# Mutating a minibinder against a Nocardia tail terminator

The target was the tail terminator from Nocardia, possibly a single domain of it: MPLPPYPEFDEVMRALLADIAPVVTFESDQIEPPYIYVTRVGGREDGVADNPVIDVEYVAATRAESKQLKTAGQERIRNAGNTAPGGFLIDVAEETSGGQYIPPQNRELRGVTATVRLSYRRPRA

The starting binder was a helical miniprotein of 63 residues: SNEDLERFYSALLSRLMREYGEAARRGASEDKLAKMWAEIRDVKMKLGETYKRMHEEERRANQ

Modelled complex:
């Protein structure tokens, strides 16, 4: 009988953050702020848990709003260890680096980055 | 291999982020910072695609 796969990192991030703003895995000129853009940039599964390193961009129409999103997201991540949001068993959740201001792109957008490390288990059968 | 690409893009992303942080601290122009960030986003997209393929490989191996 096959083992269930680990959850996709973006589904776990949605369980953590989507009530703050929509969580997306791609950027497009068509996406209206605010949104939280997530990309897996590291980490490996170790047989017990998946351990992604995730780059997070908190994007909004104003600098103040983007900082507010980051503050809310940072607090959510700080409190997520040993919890099960959306049924995803999270062993570890931490922000491993403070974000940098994202420069304006082709649109009136303001962003702040952060890096997050999660550890979570396979779903229960 | 996806593992080779992961190592390559991960190392490249780390270097680009350090260079961006240094440029921002030195007060580089917004135009320069935006060009640097565009490259960072491109690498982040490629790394993310690489992880998607690695996860697909893991899923097939568990069938």
């Amino acid at each position: 009988m096959p083992l269930p796969p680990y959850p996709e990192f973006d589904e776990v991030m949605r369980a953590l953050l989507a009530d703050i703003a929509p969580v997306v895995t791609f950027e497009s000129d068509q996406i209206e702020p605010p949104y939280i853009y997530v990309t897996r940039v590291g980490g490996r599964e170790d047989g017990v848990a998946d351990n992604p390193v995730i780059d997070v961009e908190y994007v909004a129409a104003t600098r103040a709003e983007s900082k507010q999103l980051k503050t809310a997201g940072q607090e959510r991540i700080r409190n997520a260890g040993n919890t099960a949001p959306g049924g995803f068993l999270i062993d570890v959740a931490e922000e491993t680096s403070g974000g940098q201001y994202i420069p304006p792109q082709n649109r009136e957008l303001r962003g702040v980055t952060a890096t997050v490390r999660l550890s979570y288990r396979r779903p229960r059968a | 291999s996806n593992e080779d690409l992961e190592r390559f893009y991960s190392a490249l992303l780390s270097r680009l982020m350090r260079e961006y942080g240094e440029a921002a601290r030195r007060g580089a122009s917004e135009d320069k910072l935006a060009k640097m960030w565009a490259e960072i986003r491109d690498v982040k997209m490629k790394l993310g695609e690489t992880y998607k393929r690695m996860h697909e490989e893991e899923r097939r191996a568990n069938q």

The site spanned several target strands and their neighboring loops. The strands presented hydrophobic Val41 and acidic Asp55 and Glu57, while a loop supplied nonpolar Ile102 and Pro103. The binder met this surface mainly through helix 2, with some contacts from helix 1.

Every structure and outcome described here was computed, and none was measured. Each trial mutated the best design so far. Below, residues belong to the binder unless assigned to the target.

1. Tyr20→His, Gly21→Arg and Leu47→Phe together came out behind the starting design in the prediction. On helix 1, Tyr20 had hydrogen-bonded to the backbone of target Tyr101 and rested on target Pro103, while Gly21 grazed target Gln100. On helix 2, Leu47 had lain against target Val41. The variant could not be placed reliably, leaving the effect of each mutation unclear.

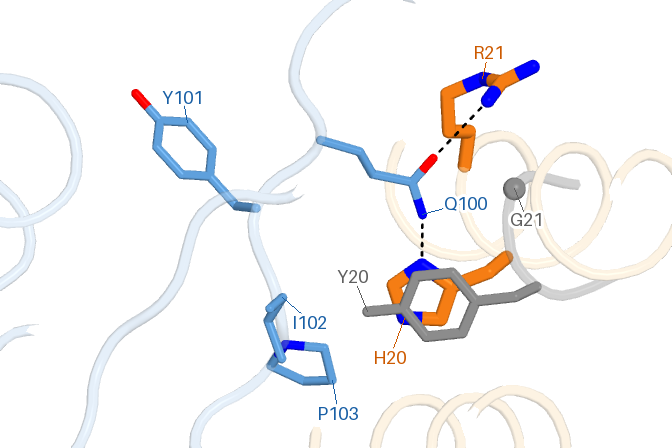
Tyr20→His and Gly21→Arg near target Gln100 to Pro103, with old side chains in gray, new ones in orange and target residues in blue. Throughout, dashed lines are the polar contacts of just the one model drawn; the description keeps to bonds found in a majority of the models.

2. Glu49→Leu was predicted to be helpful and was carried forward. The glutamate on helix 2 had made no lasting contact, whereas leucine settled against target Phe26, as did Met45. Covering this aromatic ring with nonpolar side chains probably explained the gain. Lys52 also replaced Arg41 as the salt-bridge partner of target Glu27, and His55 met target Tyr6.

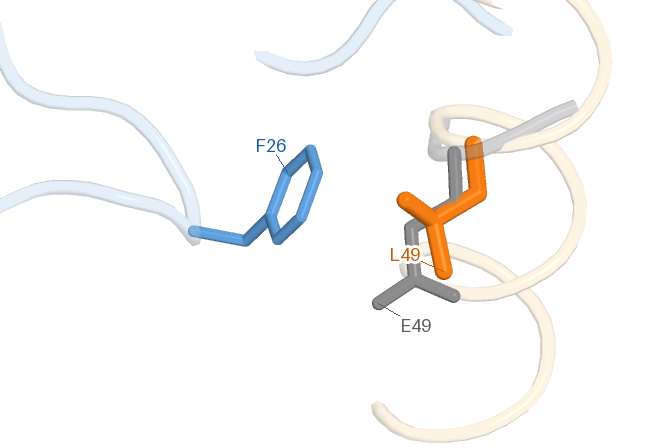
Glu49→Leu beside target Phe26.

3. Glu6→Trp and Met17→Leu, both on helix 1, came out behind in the prediction. Position 6 traded a marginal contact with target Arg44 for packing against target Gly42, and position 17 brushed target Asp55 instead of Gln100. Tyr51 left target Val41 and Gly42, gaining contact with target Phe9 and a hydrogen bond to target Arg40, while Ala34 lost target Pro103. The bulky tryptophan may have displaced Tyr51, though it was not tested alone.

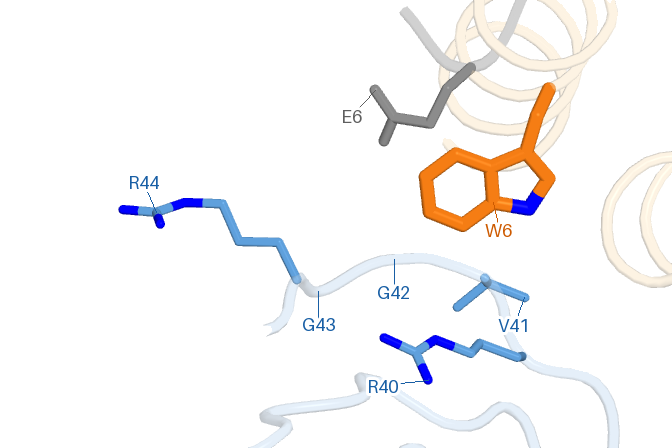
Glu6→Trp beside target Arg40 to Arg44.

4. Leu49→Asp and Lys52→Ser were predicted to be harmful. Neither new side chain on helix 2 engaged the target steadily. Target Phe26 lost both Leu49 and Met45, and the salt bridge to target Glu27 reverted from Lys52 to Arg41. A short, charged aspartate seemed a poor partner for an aromatic ring, but the lost lysine may also have mattered.

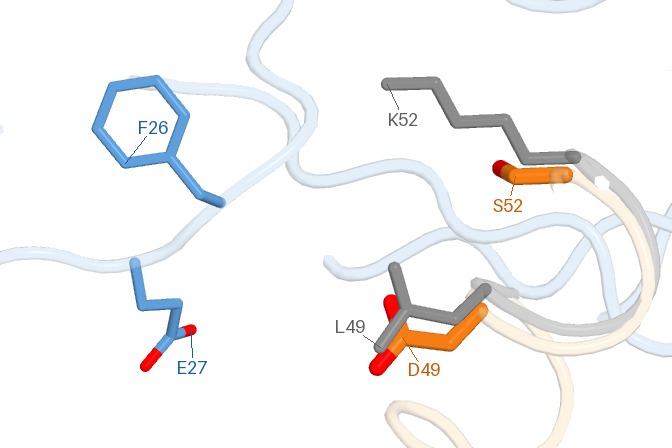
Leu49→Asp and Lys52→Ser near target Phe26 and Glu27.

5. Leu47→Phe, now alone, came out far behind in the prediction. Leucine had fitted against target Val41, and with phenylalanine no dependable binding arrangement emerged. Since both residues are hydrophobic, the ring's size or shape was the likely problem. This mutation could also have accounted for the result of trial 1.

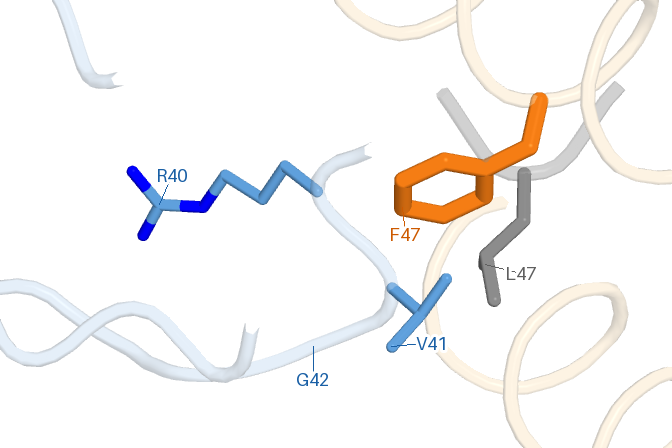
Leu47→Phe beside target Arg40, Val41 and Gly42.

6. Glu30→Val, Leu49→Met and Arg59→Glu were predicted to be harmless, but offered no advantage and were not kept. Along helix 2, valine preserved the contact with target Pro104, and methionine, nonpolar like leucine, still covered target Phe26. Position 59 stayed against target Pro5, although its salt bridge with target Glu8 became a pairing of like charges. That bridge apparently mattered little, unless the other mutations offset its loss.

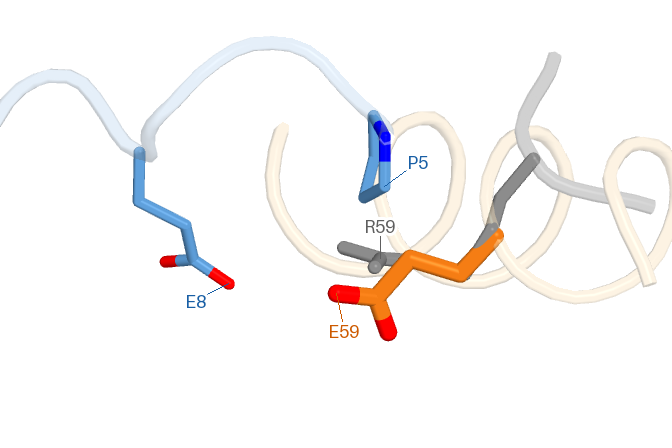
Arg59→Glu near target Pro5 and Glu8.

7. Tyr51→Gln and Met54→Tyr came out about level in the prediction and were set aside. Tyr51 on helix 2 had lain across target Arg40, Val41 and Gly42, whereas glutamine hydrogen-bonded to the backbone of that arginine. Position 54 lost a faint contact with target Arg44. Elsewhere, Trp37, Arg41 and Lys44 gained packing while His55 and Glu58 lost contacts, so the changes may have balanced.

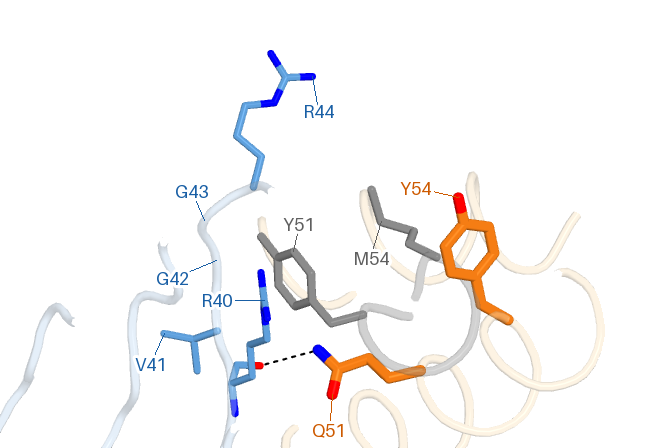
Tyr51→Gln and Met54→Tyr beside target Arg40 to Arg44.

8. Arg41→Glu and Lys44→Asn were predicted to be very harmful. From the middle of helix 2, both original residues had formed salt bridges with target Glu57, and Lys44 had also paired with target Asp55. The variant had no reliable position on the target. Removing positive charges and adding a negative one probably suited this acidic patch poorly, although the two effects were not separated.

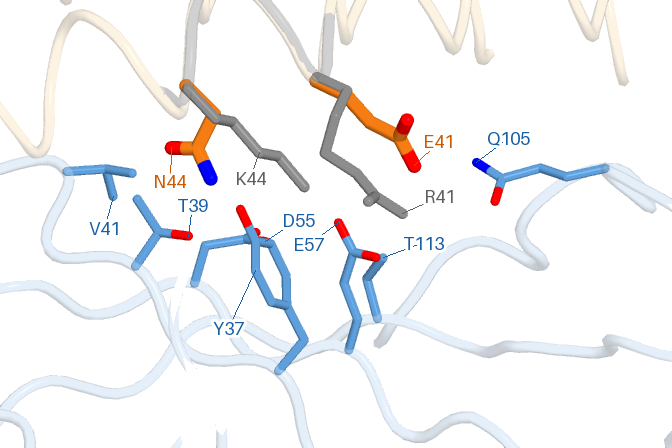
Arg41→Glu and Lys44→Asn, overlaid on the earlier design's pose, near target Thr39, Val41, Asp55 and Glu57.

9. With Leu33→Tyr and Lys44→Arg, the design came out far behind in the prediction. Leu33, early in helix 2, had touched target Pro103, and Lys44 had bridged target Asp55 and Glu57. No convincing complex was modelled, even though arginine kept the positive charge. Either larger side chain might have been hard to accommodate.

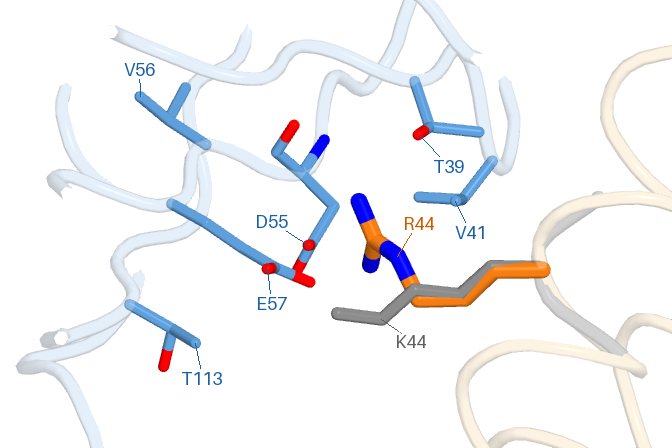
Lys44→Arg, overlaid on the earlier design's pose, near target Thr39, Val41, Asp55 and Glu57.

10. Leu47→Glu was predicted to be strongly harmful. Glutamate gave up the packing against target Val41 and only skimmed target Arg40. Tyr51 also lost target Val41, and distant Glu30 and Leu33 lost target Pro104 and Pro103, respectively. Together with trial 5, this suggested that position 47 needed both a nonpolar surface and a moderate size.

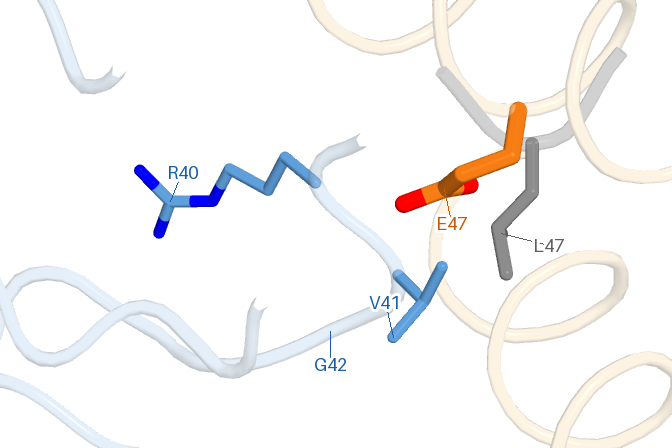
Leu47→Glu beside target Arg40, Val41 and Gly42.

11. Ala34→Met was predicted to be harmless, and the best design so far stayed unchanged. Methionine on helix 2 touched target Pro103 just as alanine had. Trp37 gained contact with target Glu57, and Lys44 with target Thr39. The position seemed to have room for a longer side chain without rewarding it.

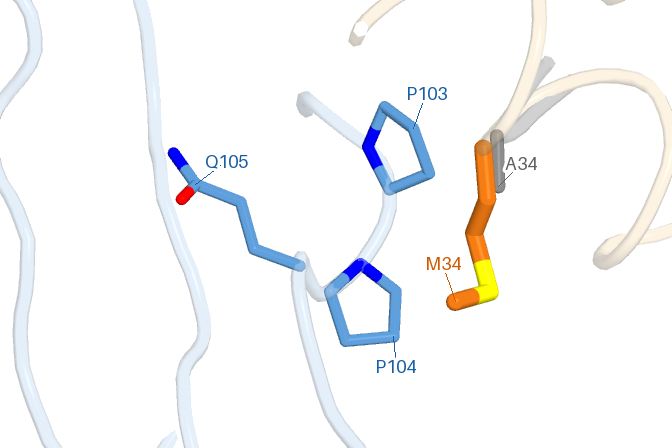
Ala34→Met near target Pro103, Pro104 and Gln105.

12. Ala24→Ser, Val43→Thr and Glu58→Arg came out ahead in the prediction, and all were kept. Positions 24 and 43 made no lasting target contact before or after. Glu58, late in helix 2, had paired with target Arg122 but sat near the like charge of target Glu45, with which arginine now formed a salt bridge. Turning repulsion into attraction was a plausible cause, though it was not isolated. The gain came despite Glu30 and Ala34 losing contact with target Pro104 and Pro103.

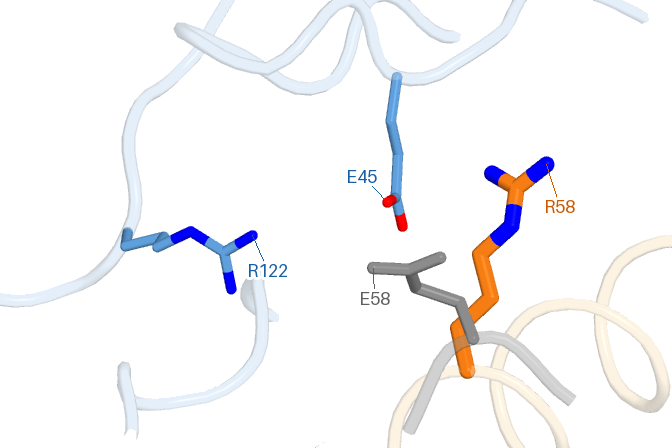
Glu58→Arg near target Glu45 and Arg122.

13. Arg53→Asn came out roughly even in the prediction and was not adopted. Neither residue at this helix 2 position engaged the target steadily, which probably explained the tolerance. His55 lost its contact with target Tyr6 at no evident cost.

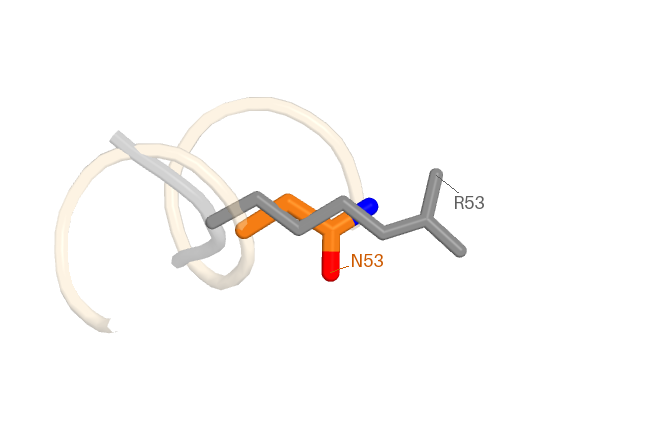
Arg53→Asn, with no target residue near enough to be drawn.

14. Ala11→Pro and Met17→Lys were predicted to be helpful, and both helix 1 mutations were carried forward. Methionine had only grazed target Gln100, whereas lysine formed a salt bridge with target Asp55. Lys44 gained contact with target Thr39, and Arg59 lost its bridge to target Glu8. Extra positive charge at the acidic patch offered a likely explanation. Position 11 had no steady target contact either way, but proline can bend a helix, so its contribution could not be excluded.

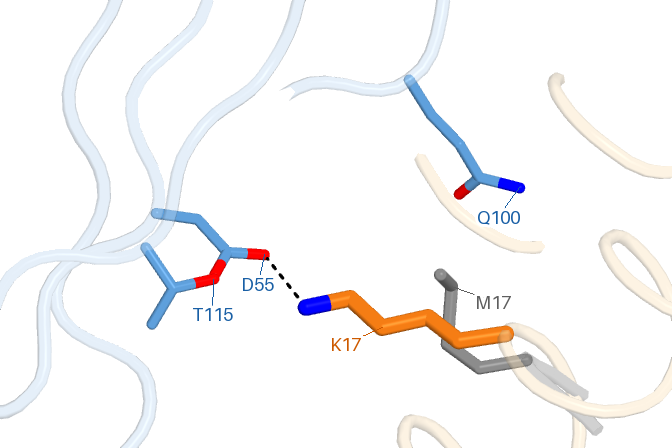
Met17→Lys near target Asp55, Gln100 and Thr115.

15. Lys44→Ile came out far behind in the prediction. Lysine had lain against target Thr39, Val41 and Asp55 while its charged tip paired with target Asp55 and Glu57. With the shorter, branched and uncharged isoleucine, the binder could not be placed with confidence. As every variant replacing Lys44 had fared badly, its combination of charge, reach and slender shape appeared important.

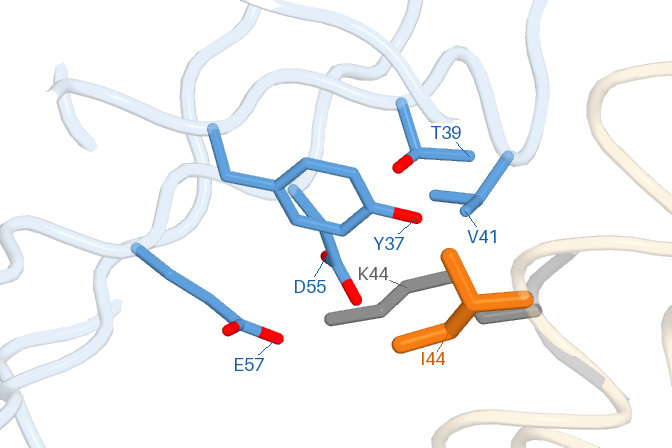
Lys44→Ile, overlaid on the earlier design's pose, near target Tyr37, Thr39, Val41, Asp55 and Glu57.

16. Asp31→Asn, Trp37→Leu and Met45→Ile, all on helix 2, were predicted to be very harmful. Tryptophan had spanned target Ile102, Pro103 and Thr113, but leucine reached only the proline. Position 45 lost target Phe26, as did Leu49, while position 31 remained without a steady partner. Tyr20 and Lys44 also lost some packing. Poorer coverage of either nonpolar patch, or both, could have caused the decline.

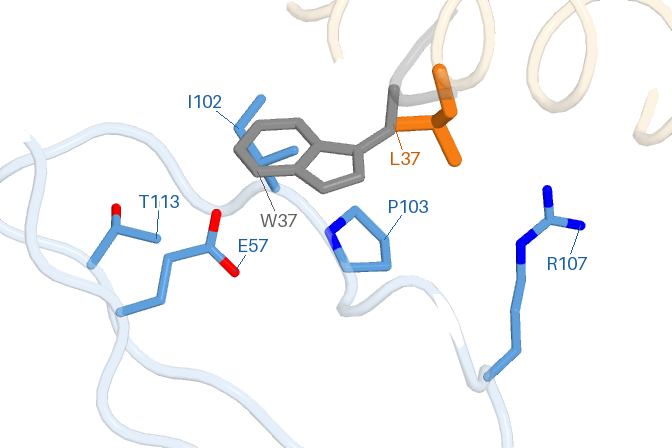
Trp37→Leu near target Glu57, Ile102, Pro103, Arg107 and Thr113.

17. Arg41→Met was predicted to be harmless but was not retained. The salt bridge with target Glu57 gave way to packing against target Tyr37 and Glu57, which may have compensated. Positive charge thus seemed dispensable here, suggesting that trial 8 had suffered from the added negative charge, the loss of Lys44, or both.

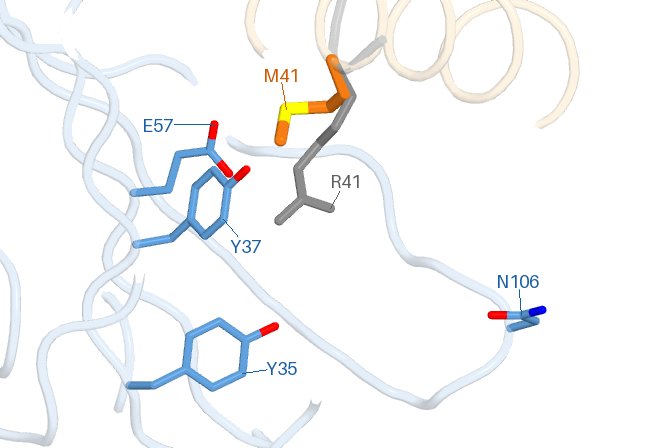
Arg41→Met near target Tyr35, Tyr37, Glu57 and Asn106.

The best design overall arose in trial 14 and came out far ahead of the start in the prediction. It carried Ala11→Pro, Met17→Lys, Ala24→Ser, Val43→Thr, Glu49→Leu and Glu58→Arg, and its interface was modelled with confidence.

Its sequence was: SNEDLERFYSPLLSRLKREYGEASRRGASEDKLAKMWAEIRDTKMKLGLTYKRMHEERRRANQ

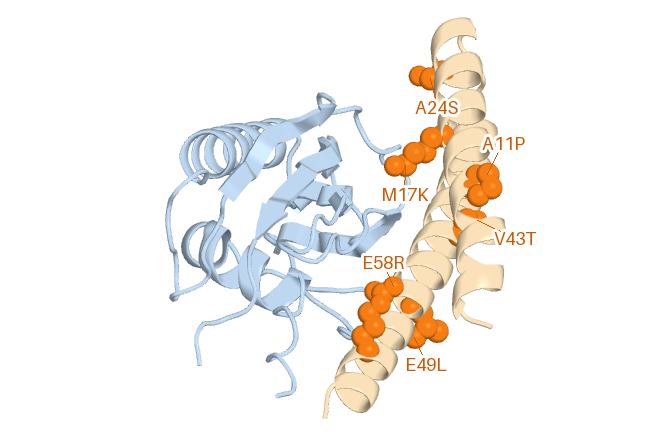
The final complex, with the target in pale blue, the binder in pale orange and side chains that differ from the start as orange spheres.

The predictions favored a binder centered on Lys44, facing target Asp55 and Glu57, and a medium-sized nonpolar Leu47 against target Val41. They also favored leucine at position 49 against target Phe26, where methionine appeared acceptable. Combined mutations gave less direct support for a broad aromatic residue at 37 beside target Ile102 and Pro103, methionine at 45 beside target Phe26, and positive charges at 17, 52 and 58 opposite target Asp55, Glu27 and Glu45. Positions 34 and 41 tolerated methionine, and 53 tolerated asparagine. The predictions argued against replacing Lys44, putting a bulky ring or an acid at 47, and uncovering the target's nonpolar patches.